# Nanobody contacts on a Francisellaceae arginine repressor

The target was the arginine repressor from Francisellaceae, a bacterial regulator of arginine metabolism. The site lay in its N-terminal portion, across two helices, their adjoining loops and nearby strands.

Target sequence: MSNQDIEYDLQQLILSKEFSSQNDMCNILYQLGYKVSQSKVNRLLKKVGAIKVKNSKGILVYKIPNEPAPPMITDNIGSLITSIKANEVMVTIETAPGSAQLIARVLDYNKKSFEIIGIVAGDDTLFISPSSIKNINKLQKNIENFLLSK

Starting nanobody: EVKLVESGGGLVQPGGSLRLSCAASGRTDNIFFIGWYRQTPGKQRDLVAGIFSDGGTKYGDSVKGRFTISRDNTKNTVYLQMNSLKPEDTAVYYCAAILLGDYVGDVSVYWGQGTQVTVSS

Numbering runs sequentially along each chain and follows no antibody scheme. All structures and effects on binding came from computation, not experiment. Each mutant was built on and compared with the template, meaning the best design up to that point.

## CDR3 along the target's K17 to F19 loop

The first mutant combined G to L at position 101 with G to R at position 105, and was predicted to bind far worse. Both binder glycines had made backbone hydrogen bonds, G101 to target K17 and G105 to the backbone of target E18. The mutant had no reliable pose, and neither change could be blamed separately.

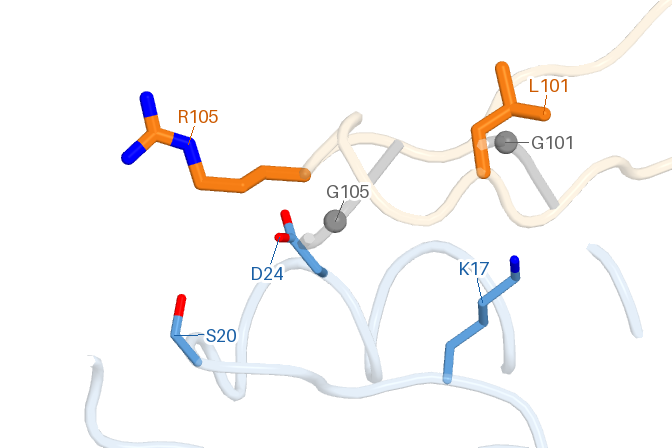
G to L at position 101 and G to R at position 105, with the old binder overlaid on the new pose, old side chains gray, new ones orange, and target K17, S20 and D24 blue. Throughout, dashed lines are the polar contacts of just the one model drawn; the description keeps to bonds found in a majority of the models.

With V to P at position 104, computed binding fell sharply. The valine had nestled against target E18, F19, I59 and V61. Proline could not be placed with confidence; its ring restricts the backbone and may have distorted CDR3.

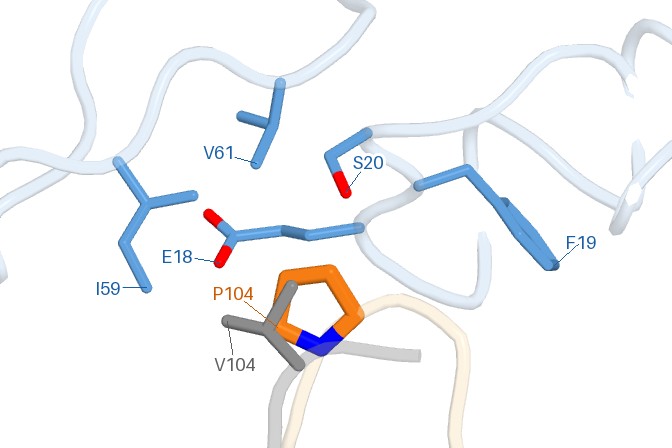
V to P at position 104 near target E18, F19, I59 and V61, with the old binder overlaid.

G to W at position 101 was expected to hurt greatly. Glycine's backbone had bonded to target K17, whereas tryptophan gave no dependable complex. The loop probably needed glycine's small size or conformational freedom here.

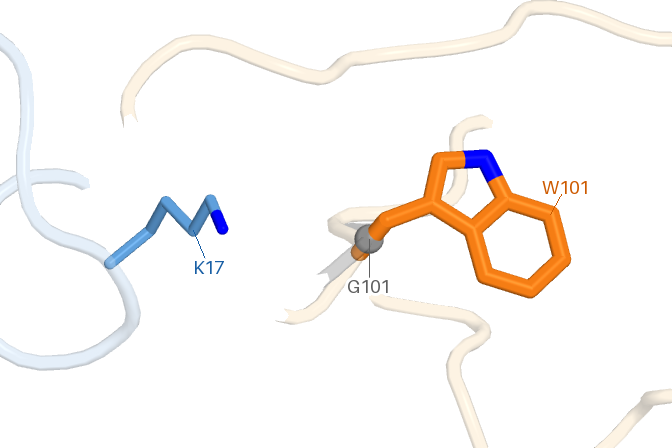
G to W at position 101 beside target K17.

A mutant with G to Y at position 105 was predicted to bind much worse. Its placement was uncertain, but a bulky ring could have prevented the close approach behind the original hydrogen bond to the backbone of target E18.

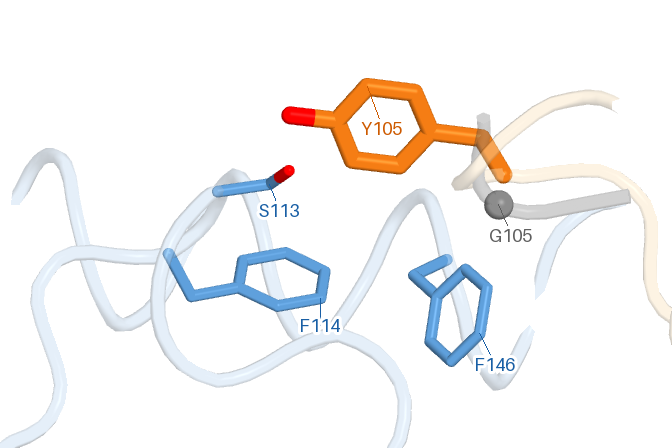
G to Y at position 105 near target S113, F114 and F146, with the old binder overlaid.

G to A at position 105 sent computed binding steeply down. Even one added methyl group at the residue bonded to target E18 left no trustworthy pose. This suggested either very little room or a backbone shape that favored glycine.

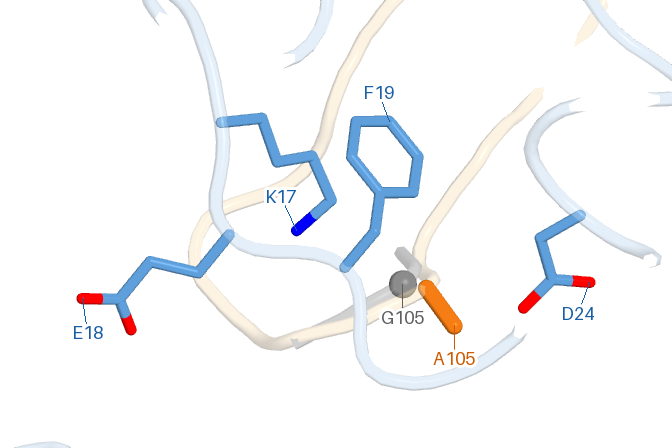
G to A at position 105 among target K17, E18, F19 and D24.

Together, L to W at position 100 and V to A at position 104 were expected to hurt badly. The leucine had rested on target S16 and K17, and the valine had linked the target's loop to I59 and V61. With no credible new pose, crowding by tryptophan and lost packing from alanine both remained possible.

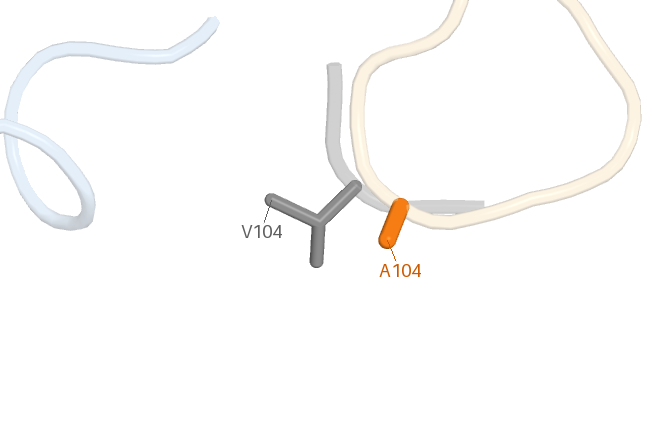
V to A at position 104, with the old binder overlaid and no target residue close enough to draw.

## CDR1, CDR2 and CDR3 around the target's helices

After F to L at position 33, the nanobody was predicted to bind far worse. The phenylalanine had packed against target L32, and the mutant's position was unresolved. Leucine is also hydrophobic, so the ring's size or flat shape probably mattered.

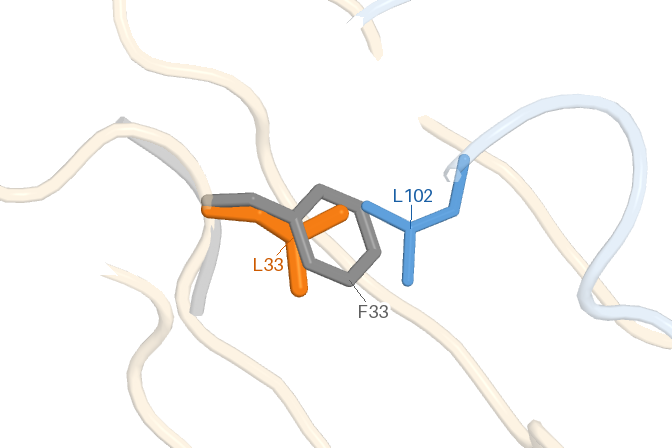
F to L at position 33 near target L102, with the old binder overlaid.

Pairing K to R at position 58 with V to Y at position 104 lowered computed binding greatly. The lysine had formed a salt bridge with target D9, hydrogen-bonded to Y34 and lain against M1, L32 and Y34. Arginine kept the charge, but both replacements were bulkier and either may have fitted poorly. No reliable structure emerged to distinguish them.

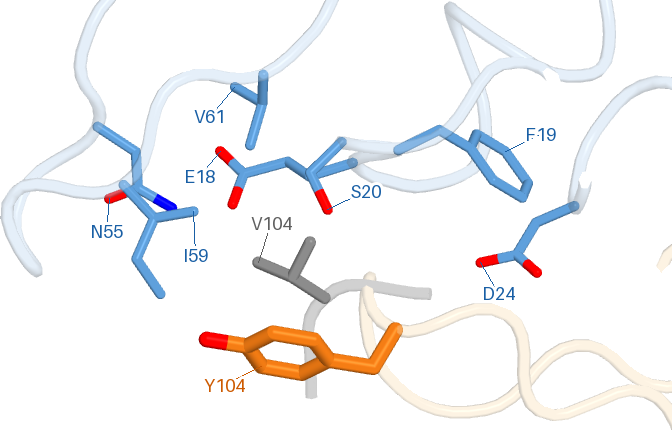
V to Y at position 104 among target E18, F19, N55, I59 and V61.

F to S at position 32 was expected to hurt severely. The binder's ring had covered target L13 and S16. Small, polar serine probably could not replace that cover, although its contacts were too uncertain to read.

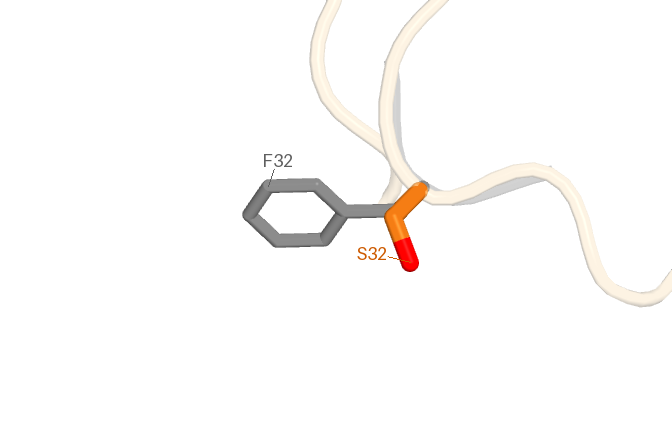
F to S at position 32, with the old binder overlaid and no target residue within drawing range.

The mutant carrying V to Y at position 107 was predicted to bind far better and became the template. Valine had touched target F19 and I28. Tyrosine kept I28, exchanged F19 for D24 and added a hydrogen bond to N27. A longer side chain with a hydroxyl tip seemed well suited to this helix face, where nonpolar and polar residues lay side by side.

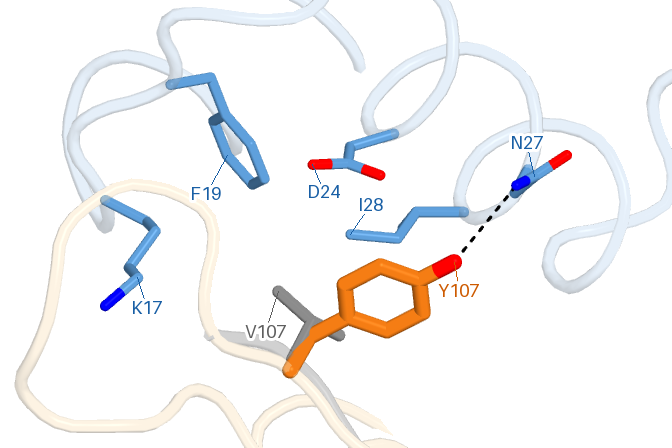
V to Y at position 107 among target F19, D24, N27 and I28.

F to E at position 52 brought a large drop in computed binding. This CDR2 ring had leaned on target L32, and the mutant lacked a convincing pose. A carboxylate would be a poor partner for leucine and might also have been repelled by target D9.

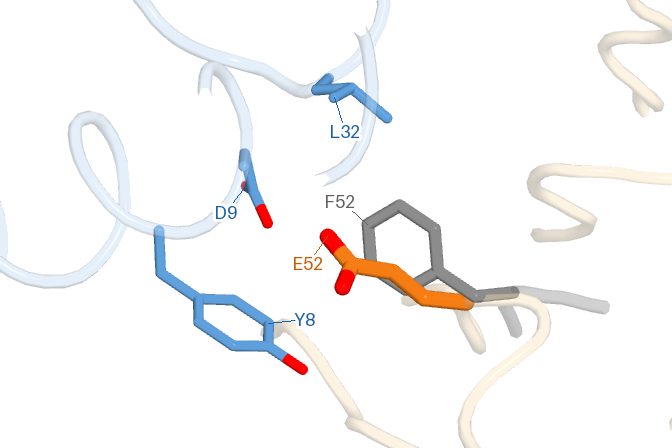
F to E at position 52 near target Y8, D9 and L32.

## The CDR3 flanks and neighboring side chains

With I to V at position 98 and G to Y at position 105, the design was predicted to bind much worse. The isoleucine had contacted target Q31 and the glycine had bonded to target E18; their replacements could not be located reliably. The same tyrosine had been very unfavorable alone, so it could account for the result, leaving the effect of valine unknown.

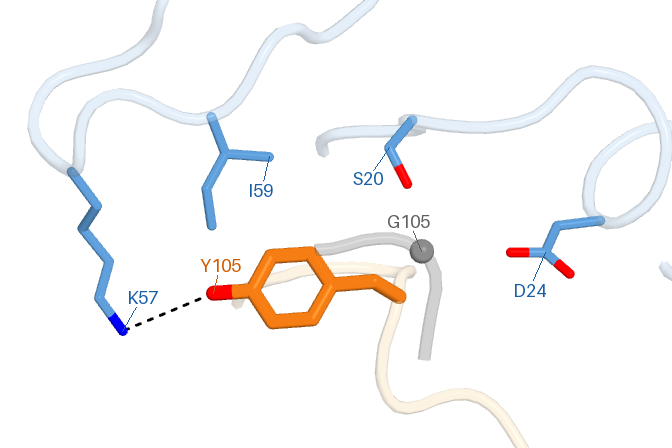
G to Y at position 105 near target S20, D24, K57 and I59, with the old binder overlaid.

D to L at position 106 was expected to hurt. Both side chains only grazed target K17, and binder L100 even gained contact with target L13, so the contacts did not explain the decline.

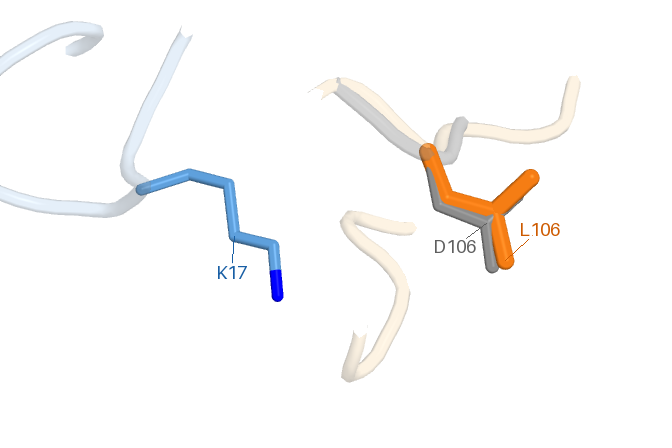
D to L at position 106 beside target K17.

F to Y at position 32, combined with L to F at position 100, raised computed binding, and both changes joined Y107 in the template. Binder Y32 kept the contacts with target L13 and S16. Binder F100 retained target S16 and K17 while reaching L13 and F19, and framework L47 picked up a contact with target L32 that the starting design had also shown. The broader ring at 100 plausibly filled a hydrophobic patch, but neither change was tested alone.

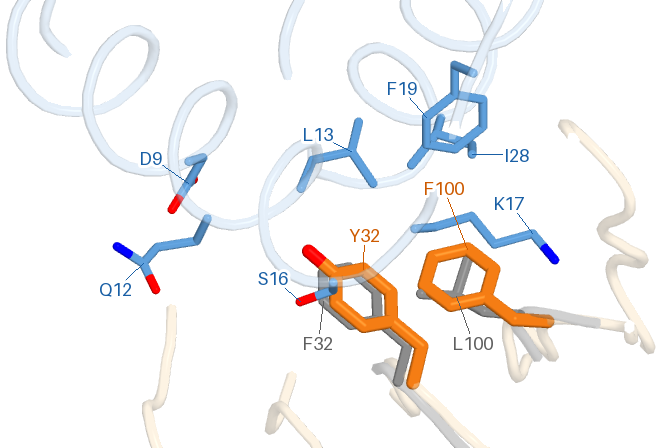
L to F at position 100 and F to Y at position 32 near target L13, S16, K17 and F19.

A mutant with F to K at position 52 and F to L at position 100 was predicted to bind worse. Lysine traded packing against target L32 for a salt bridge with D9. Leucine gave up target L13 and F19, and binder Y32 lost target S16. The new charge pair apparently did not repay the lost packing, though the two changes could not be weighed separately.

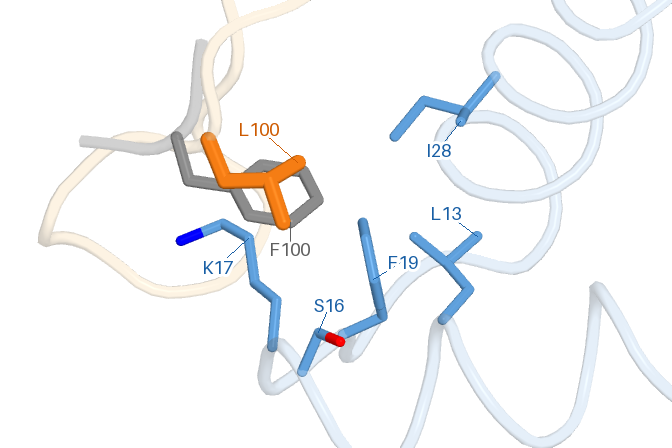
F to L at position 100 among target L13, S16, K17, F19 and I28.

When F to I at position 33 accompanied D to E at position 106, computed binding went down. Isoleucine still touched target L32. In this template, binder D106 had a backbone hydrogen bond to target K17, which glutamate merely brushed. Binder F100 also lost target F19, and binder Y107 its bond to target N27, suggesting that one or both changes had shifted CDR3.

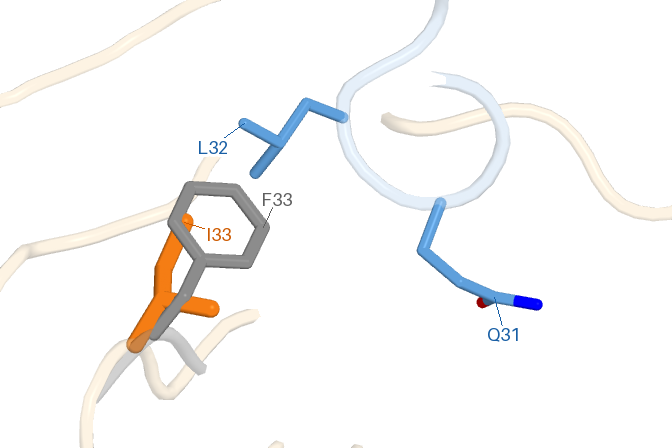
F to I at position 33 beside target Q31 and L32.

F to Q at position 100 was expected to hurt a great deal. The ring had spanned target L13, S16, K17 and F19, while glutamine yielded no dependable arrangement. A polar amide was probably a poor match for the exposed leucine and phenylalanine.

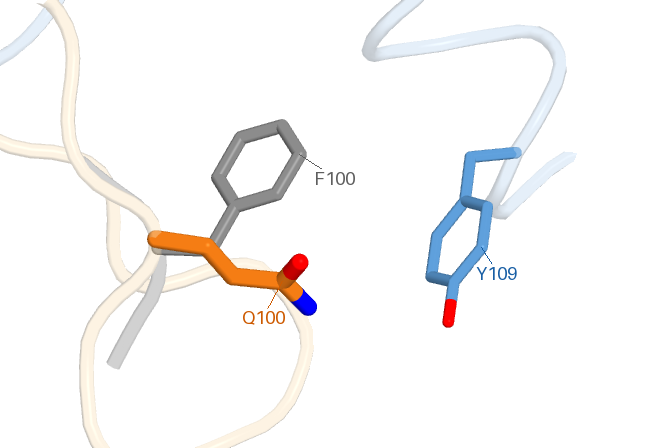
F to Q at position 100 near target Y109, with the old binder overlaid.

## The whole interface

The best design carried F to Y at position 32, L to F at position 100 and V to Y at position 107. It was predicted to bind far better than the start, with a confidently modelled interface.

Final nanobody: EVKLVESGGGLVQPGGSLRLSCAASGRTDNIYFIGWYRQTPGKQRDLVAGIFSDGGTKYGDSVKGRFTISRDNTKNTVYLQMNSLKPEDTAVYYCAAILFGDYVGDYSVYWGQGTQVTVSS

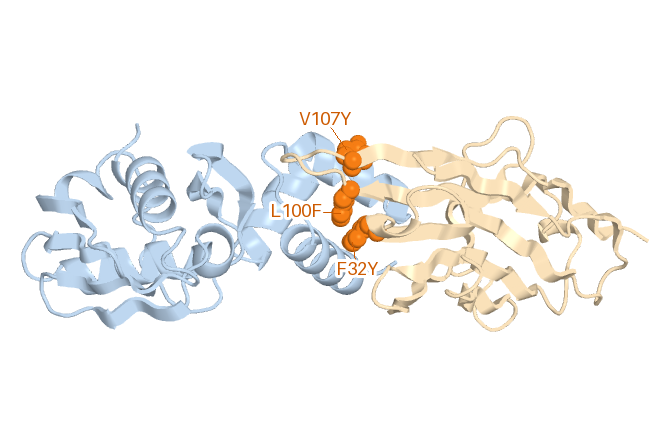
The final complex, with the target pale blue, the binder pale orange and side chains that differ from the start as orange spheres.

The predictions favored aromatic binder residues over the target's helices: Y107 against D24, N27 and I28, the pair Y32 and F100 around L13 and S16, and F33 and F52 on L32. Along the target's K17 to F19 loop, they favored backbone hydrogen bonds from a CDR3 with glycine at 101 and 105, valine at 104 and aspartate at 106.

Binder K58 paired with target D9, and binder I98 met target Q31, but each was changed only alongside another position. The binder's Y37, Q44, D46, L47 and V109 contacted the target's Y30 to K35 stretch and were never varied, so their preferences remained open.

The predictions argued against adding side chains at the two glycines, putting proline at 104, or replacing the interface rings with smaller aliphatic, small polar or charged residues.